Client: The target is a bacterial DUF4336 domain-containing protein, possibly just one domain of it, and the binder is a nanobody.

Target sequence: MAQLTPFGPGLWLLAAPLKMLGLQLGTRMTVIRLDDGSVVLHSPVVIDDTLAKEIEAIGPVRHIIAPNTFHHLYVGSARDHWPEARVYGPEALKKKRPDLRLDTYLNENADLPFASELQPVTIDGTLFHETVLVHKATKTLVSSDLLENFPDCDHLLTRIYLKVNGVYGKPGWSRILRLAYRDHKAARASMNRLLALDFDRVILAHGVPVERDAHDVIEASYKFLDS

Starting nanobody: QVQLVESGGGLVQVGGSLRLSCVVSGSISKRSVIGWYRQAPGKRREMVADIDNNGNPYYAGSVKGRFTISRDNAKKTSYLQMNNVKPEDTGVYYCRLYAGGEYWGQGTQVTVSS

The predicted pose of the binder on its target:
Amino acid sequence: MAQLTPFGPGLWLLAAPLKMLGLQLGTRMTVIRLDDGSVVLHSPVVIDDTLAKEIEAIGPVRHIIAPNTFHHLYVGSARDHWPEARVYGPEALKKKRPDLRLDTYLNENADLPFASELQPVTIDGTLFHETVLVHKATKTLVSSDLLENFPDCDHLLTRIYLKVNGVYGKPGWSRILRLAYRDHKAARASMNRLLALDFDRVILAHGVPVERDAHDVIEASYKFLDS
Amino acid sequence: QVQLVESGGGLVQVGGSLRLSCVVSGSISKRSVIGWYRQAPGKRREMVADIDNNGNPYYAGSVKGRFTISRDNAKKTSYLQMNNVKPEDTGVYYCRLYAGGEYWGQGTQVTVSS
């Protein structure tokens, strides 16, 4: 049974197992309590009744976020637990998941009720269509597919994959996933806007959060956009 | 406190030129990005151009080749030179600053007439 792990005021994390093409990459949900006491679920994992009660002890769930076109799998089941919560996701997700109700399109220009606490930035020019959120109170970037960080990995196949892709032992962005960056100039402009914001830490879906030097890590990981 | 003030909007004939200015008051971090956005009535606000602290610009496809963004860091000012304007360029133009946080100006109206 998974337990929510505190990650600063108003933030909780829950890592869960996830295999992708035989690779044990894991995933992560971020739970965020807003100043009005309501709760945001970012990139939900499977939520059983015990986890739902733990989340509800933090506050009423009002917002459920699919942060990109790949981290949407359990948004529907999270909505079934909290049917009155609003569901947010990129407009591109509507074509991929026509069965999934999206109440609000997620992007940096959307009129989001939590924007004063969670500053959105959309990473343009990619197949991910990810909008990341800067949690201002803790200077923490809430993301899913912006960085990967695997200091260690016991599964041999996954470790080889991570080493080949440059994300083993050091945070970075996988070499193979750079192919999803289809417009480097657009993505660079988005990264420059992100890097202009104030944060020290990065929450990510795959691996261990980056807890310091966030700007330097992102700069190093995305130098490939400049070629 | 950071404030952005746009100026230079007005009426311009199709094919004409107009220069917008955005003056930033307050402190600006070394990683700042100044952007220009526009909003036509009934449409979403859209990006026109961004410029980073080193002067590297990025343009929306609809304005590339016609508009030029620049910035003068000593004056804390960004300029948007609009050349060969078209009717679809009509709208309210906003300056946006990323510098630790995000800030918007009040906007300046640009109207392209035949």

Where does it sit?

Consultant: Along the target helix carrying K185 to A196, and against nearby loops and a strand. Structures and effects on binding alike are computed, not measured. Numbering runs sequentially along each chain, without an antibody scheme.

Client: The binder's R31, in CDR1, packs against target L195 and H215 and forms salt bridges with D216 and E219. Does R31->N weaken the interaction?

Consultant: Yes, the predicted interaction weakens. Asparagine only grazes target N192, L195, A196 and H215, probably lacking the reach and charge to engage the acidic residues.

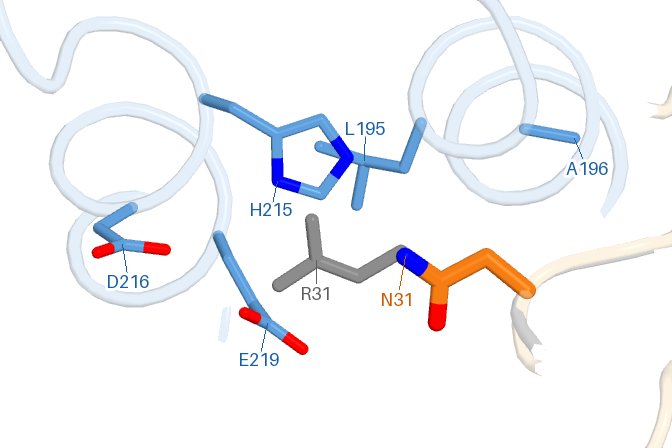
R31->N, old side chain gray and new orange, with target L195, A196, H215, D216 and E219 in blue. The close-ups each come from a single predicted structure, whose polar contacts are dashed; the description keeps to bonds found in a majority of the models.

Client: Binder V33, in CDR1, rests on target N192 and R193, while A99, in CDR3, brushes A196. Would V33->I + A99->S leave binding unaffected?

Consultant: No, predicted binding drops. Both positions keep their contacts, but binder D52 loses its hydrogen bond to target N192. Isoleucine may crowd the helix, though this candidate cannot separate the two substitutions.

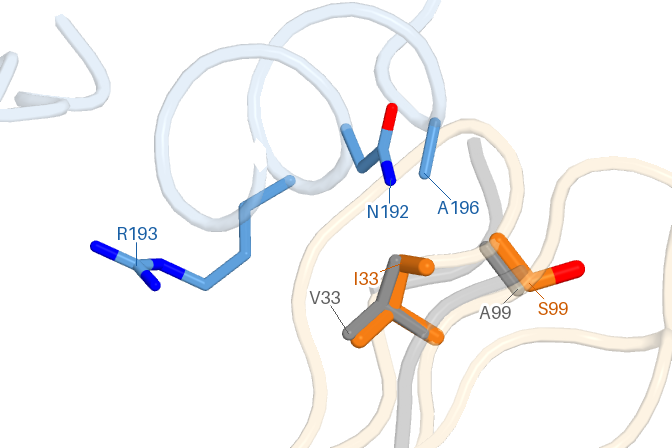
V33->I + A99->S with target N192, R193 and A196.

Client: Binder R96, in CDR3, makes a salt bridge with target E108 and a hydrogen bond to N109. Is R96->G harmful or helpful?

Consultant: Harmful, by prediction. Glycine makes no lasting contact, presumably leaving that target loop without a polar partner here.

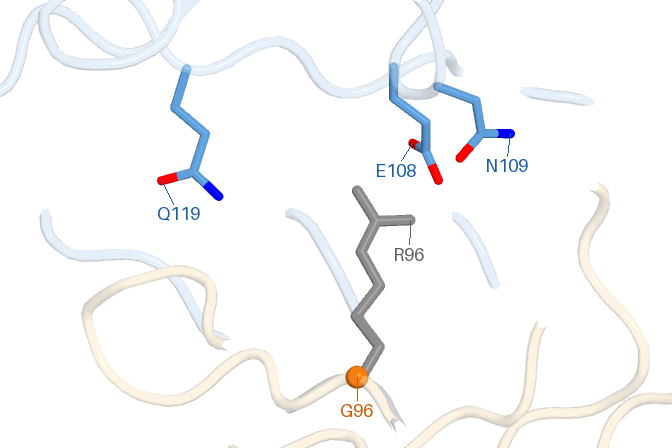
R96->G with target E108, N109 and Q119.

Client: Binder S32, in CDR1, just brushes target A196. Is binding lost with S32->N?

Consultant: No, a gain is predicted, and this candidate becomes the incumbent. Asparagine still only brushes A196. Neighboring R31 now packs against target A196, giving up H215 and the D216 salt bridge. The loop may settle differently, but the contacts don't explain the gain.

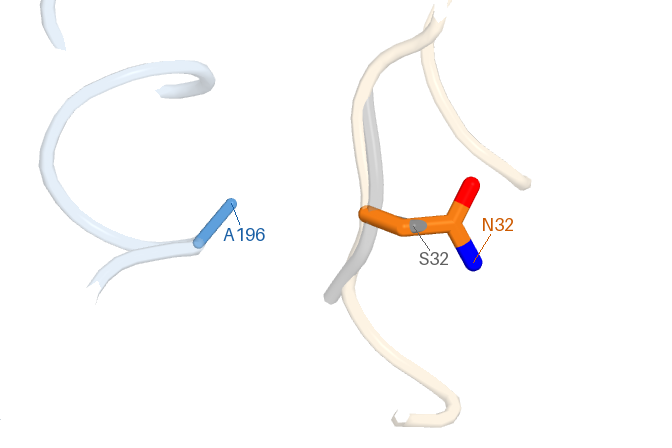
S32->N with target A196.

Client: Binder G101, in CDR3, lightly touches target L197. Does G101->R weaken the interaction?

Consultant: Yes, the prediction is far worse, with no reliable placement of the binder. A large side chain may not fit, or the loop may need glycine's backbone freedom.

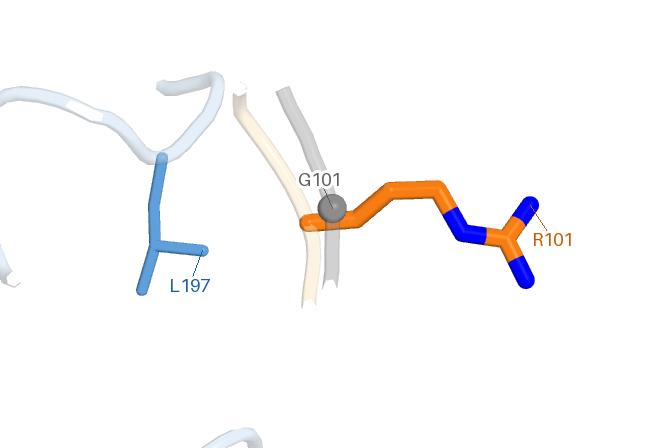
G101->R laid onto the earlier design's pose, with target L197.

Client: Binder Y58, in the CDR2 region, lies across target K185, A186 and A189. Would Y58->A leave binding unaffected?

Consultant: No, predicted binding falls sharply. Alanine barely reaches A189. The ring probably covers a nonpolar patch, formed by two alanines and the lysine's hydrocarbon stem, that a methyl group cannot span.

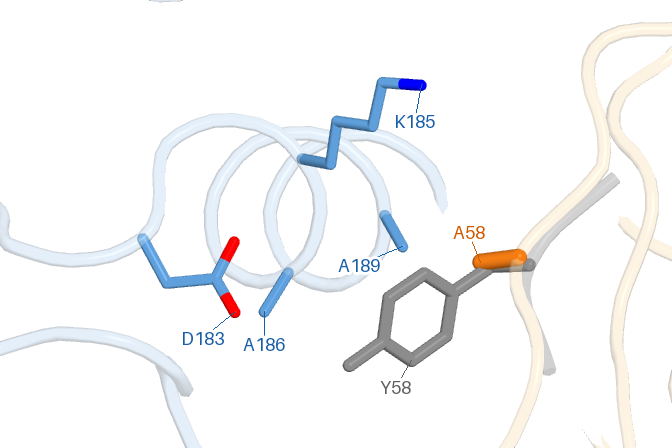
Y58->A with target D183, K185, A186 and A189.

Client: Back to binder G101 and its light contact with target L197. Is G101->H harmful or helpful?

Consultant: Harmful in the prediction, though less so than arginine. Histidine also just grazes L197, so it seems to sacrifice glycine's compactness and flexibility for no extra packing.

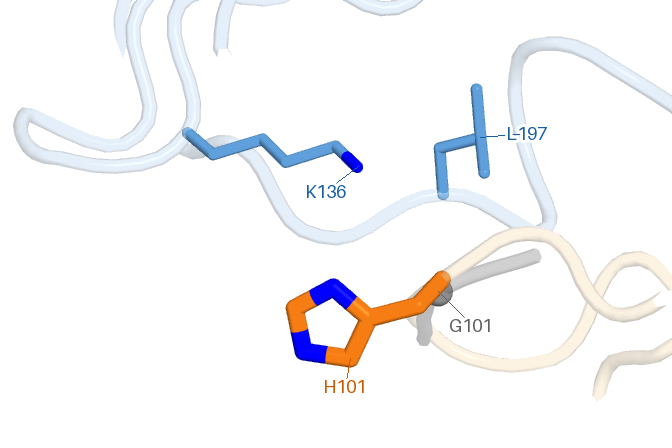
G101->H with target K136 and L197.

Client: Binder D50, in CDR2, forms a salt bridge with target R193. Is binding lost with D50->N?

Consultant: Yes, predicted binding declines steeply. Asparagine hardly touches R193. Since the two side chains are similar in size, the missing negative charge is the likely cause.

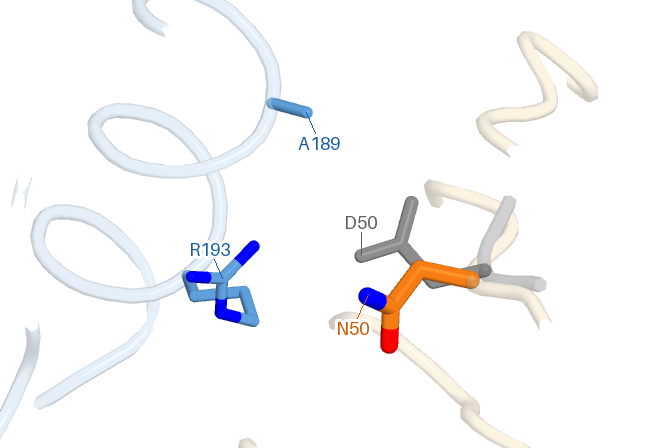
D50->N with target A189 and R193.

Client: Binder D52, in CDR2, hydrogen-bonds to target N192, and A99 brushes A196. Does D52->N + A99->S weaken the interaction?

Consultant: No, the modelled interaction tightens, and both substitutions join S32->N in the incumbent. N52 packs against N192 without the hydrogen bond, and S99 still brushes A196. Binder R31 trades target A196 for H215, and binder K64 comes near the like-charged target K185. None of that clearly explains the gain, and neither substitution can take the credit alone.

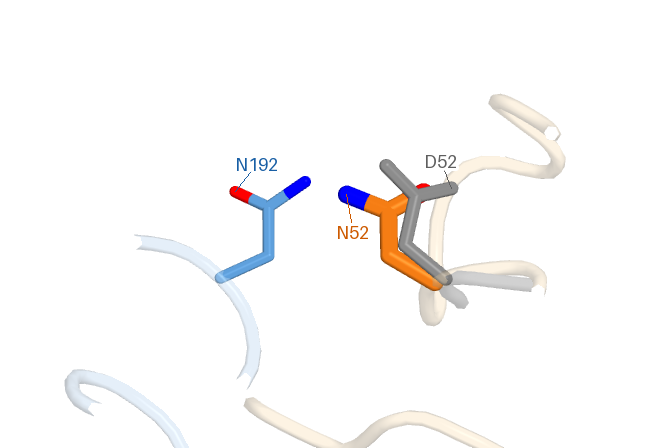
D52->N with target N192.

Client: Binder V33 sits against target N192 and R193. Would V33->L leave binding unaffected?

Consultant: No, the prediction is much worse and yields no trustworthy pose. Leucine is longer and branches farther out, so it probably overfills the space against the helix.

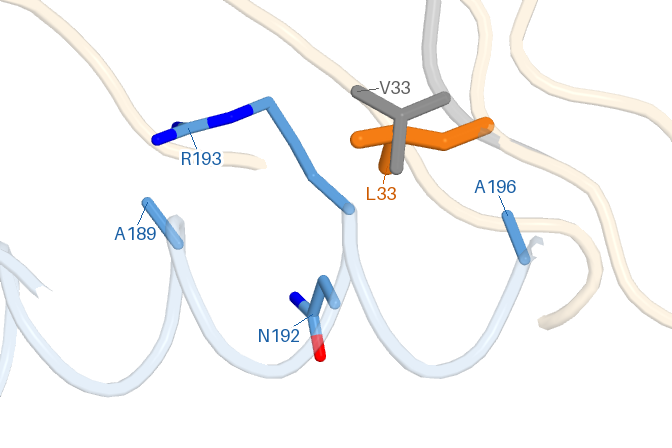
V33->L with target A189, N192, R193 and A196.

Client: With that same valine against target N192 and R193, is V33->F harmful or helpful?

Consultant: Very harmful, computationally, and again the binder cannot be placed with confidence. Every larger residue tried here appears in a losing candidate, which suggests a snug fit for valine.

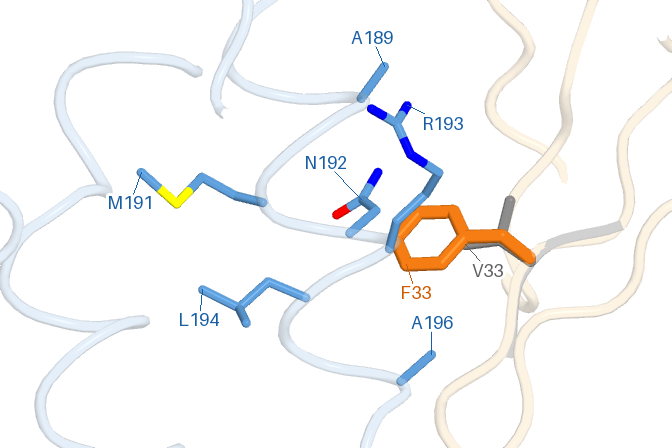
V33->F laid onto the earlier design's pose, with the target helix around N192, R193 and A196.

Client: Binder E102, in CDR3, packs against and hydrogen-bonds to target Q119. Is binding lost with E102->Q?

Consultant: No, predicted binding improves, and the incumbent takes on this substitution. Glutamine hydrogen-bonds to the backbone of target P120 and packs against L197, while binder R31 lets go of H215. An amide can donate a hydrogen bond to a backbone carbonyl, which a charged glutamate cannot, and that may be the advantage.

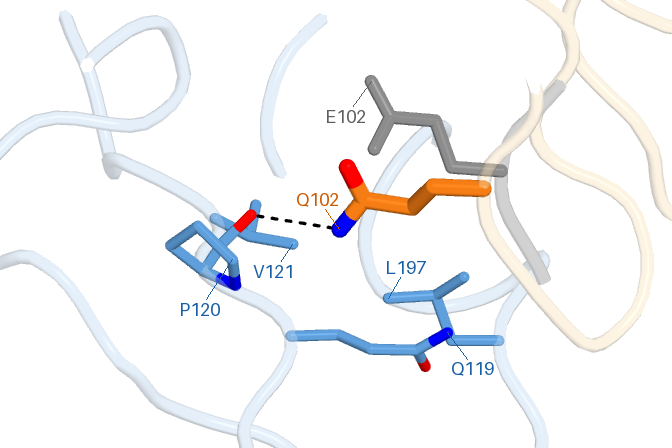
E102->Q with target Q119, P120, V121 and L197.

Client: Binder Y98, in CDR3, packs against target E108, R193 and L197 and hydrogen-bonds to E108. Does Y98->F weaken the interaction?

Consultant: No, the predicted interaction is essentially unaffected, so the incumbent stays. Phenylalanine keeps R193 and L197, and the binder's framework Y37 picks up a hydrogen bond to E108. The hydroxyl seems dispensable, perhaps because Y37 compensates.

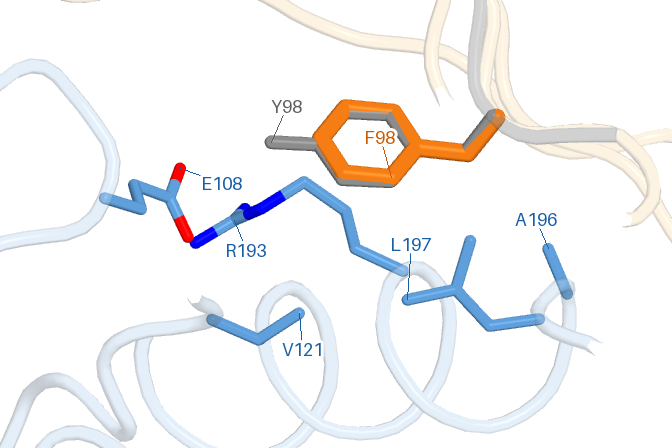
Y98->F with target E108, V121, R193, A196 and L197.

Client: Binder Y58 covers target K185, A186 and A189. Would Y58->M leave binding unaffected?

Consultant: No, expected binding drops, though less than with alanine. Methionine reaches all three residues, so the contacts alone don't explain the loss. A flexible chain may cover the patch less well than a flat, rigid ring.

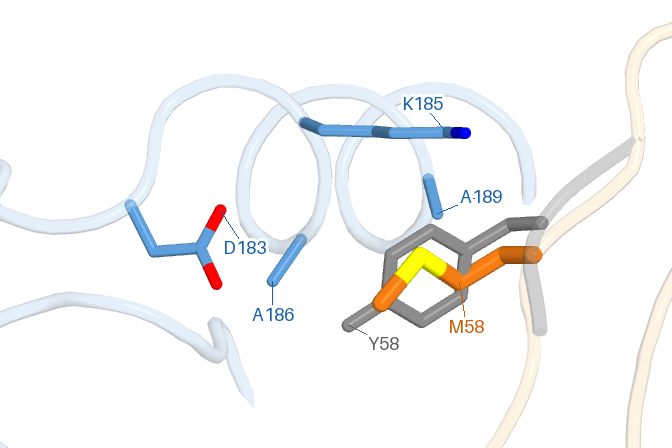
Y58->M with target D183, K185, A186 and A189.

Client: Alongside Y58 on that patch, binder R96 now hydrogen-bonds to target N109 and the backbone of E108. Is Y58->V + R96->P harmful or helpful?

Consultant: Severely harmful, as predicted here. Valine retains only A189, proline makes no stable contact, and binder Q102 switches its hydrogen bond from target P120 to Q119. Both substitutions remove contacts, so either could contribute.

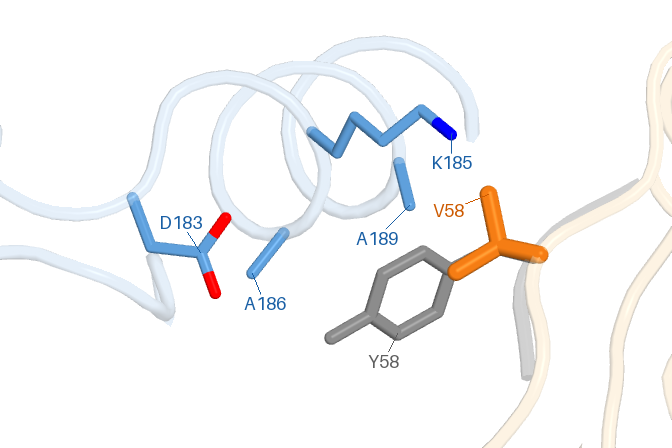
Y58->V with target D183, K185, A186 and A189.

Client: Binder D50 pairs with target R193. Is binding lost with D50->E?

Consultant: No, predicted binding is about the same, and the incumbent stands. Glutamate keeps the salt bridge and adds packing against R193, while binder R31 regains target H215. Taken with the asparagine result, this suggests charge matters more than length.

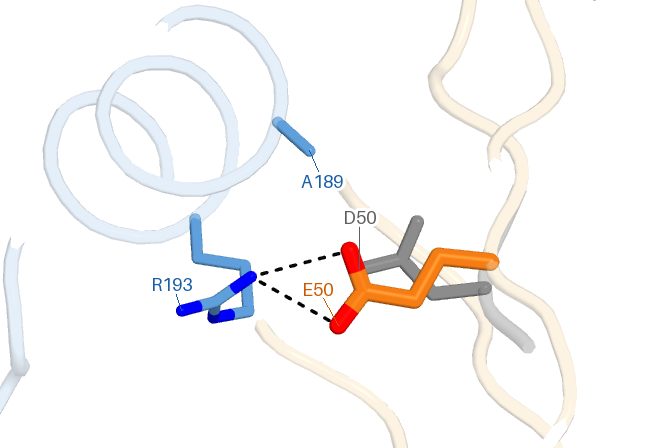
D50->E with target A189 and R193.

Client: Which design comes out best overall?

Consultant: The one carrying S32->N + D52->N + A99->S + E102->Q. It is predicted to bind far better than the start, with a confidently modelled interface.

Final nanobody: QVQLVESGGGLVQVGGSLRLSCVVSGSISKRNVIGWYRQAPGKRREMVADINNNGNPYYAGSVKGRFTISRDNAKKTSYLQMNNVKPEDTGVYYCRLYSGGQYWGQGTQVTVSS

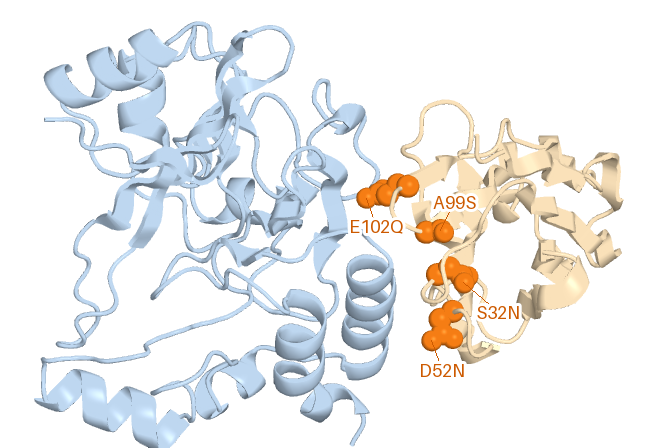
The final complex, target pale blue and binder pale orange, with side chains that differ from the start as orange spheres.

Client: So what does this target want from a binder?

Consultant: Along the target helix, the predictions favor an acid at binder position 50 facing R193, a compact valine at 33 against N192 and R193, and tyrosine at 58 over K185, A186 and A189. They favor arginine at 31 reaching target E219, and at 96 holding the target's E108 and N109 loop.

In CDR3, they accept tyrosine or phenylalanine at 98 against target R193 and L197, and prefer glycine at 101 and glutamine at 102. Binder G100 hydrogen-bonds backbone to backbone with target A196 and D198, and framework R44 pairs with target E91, though neither is varied. Asparagine at 32, and N52 together with S99, are favored for less evident reasons.

The predictions argue against added bulk at binder positions 33 and 101, neutralizing 50, giving up the ring at 58, and shortening the arginines at 31 and 96.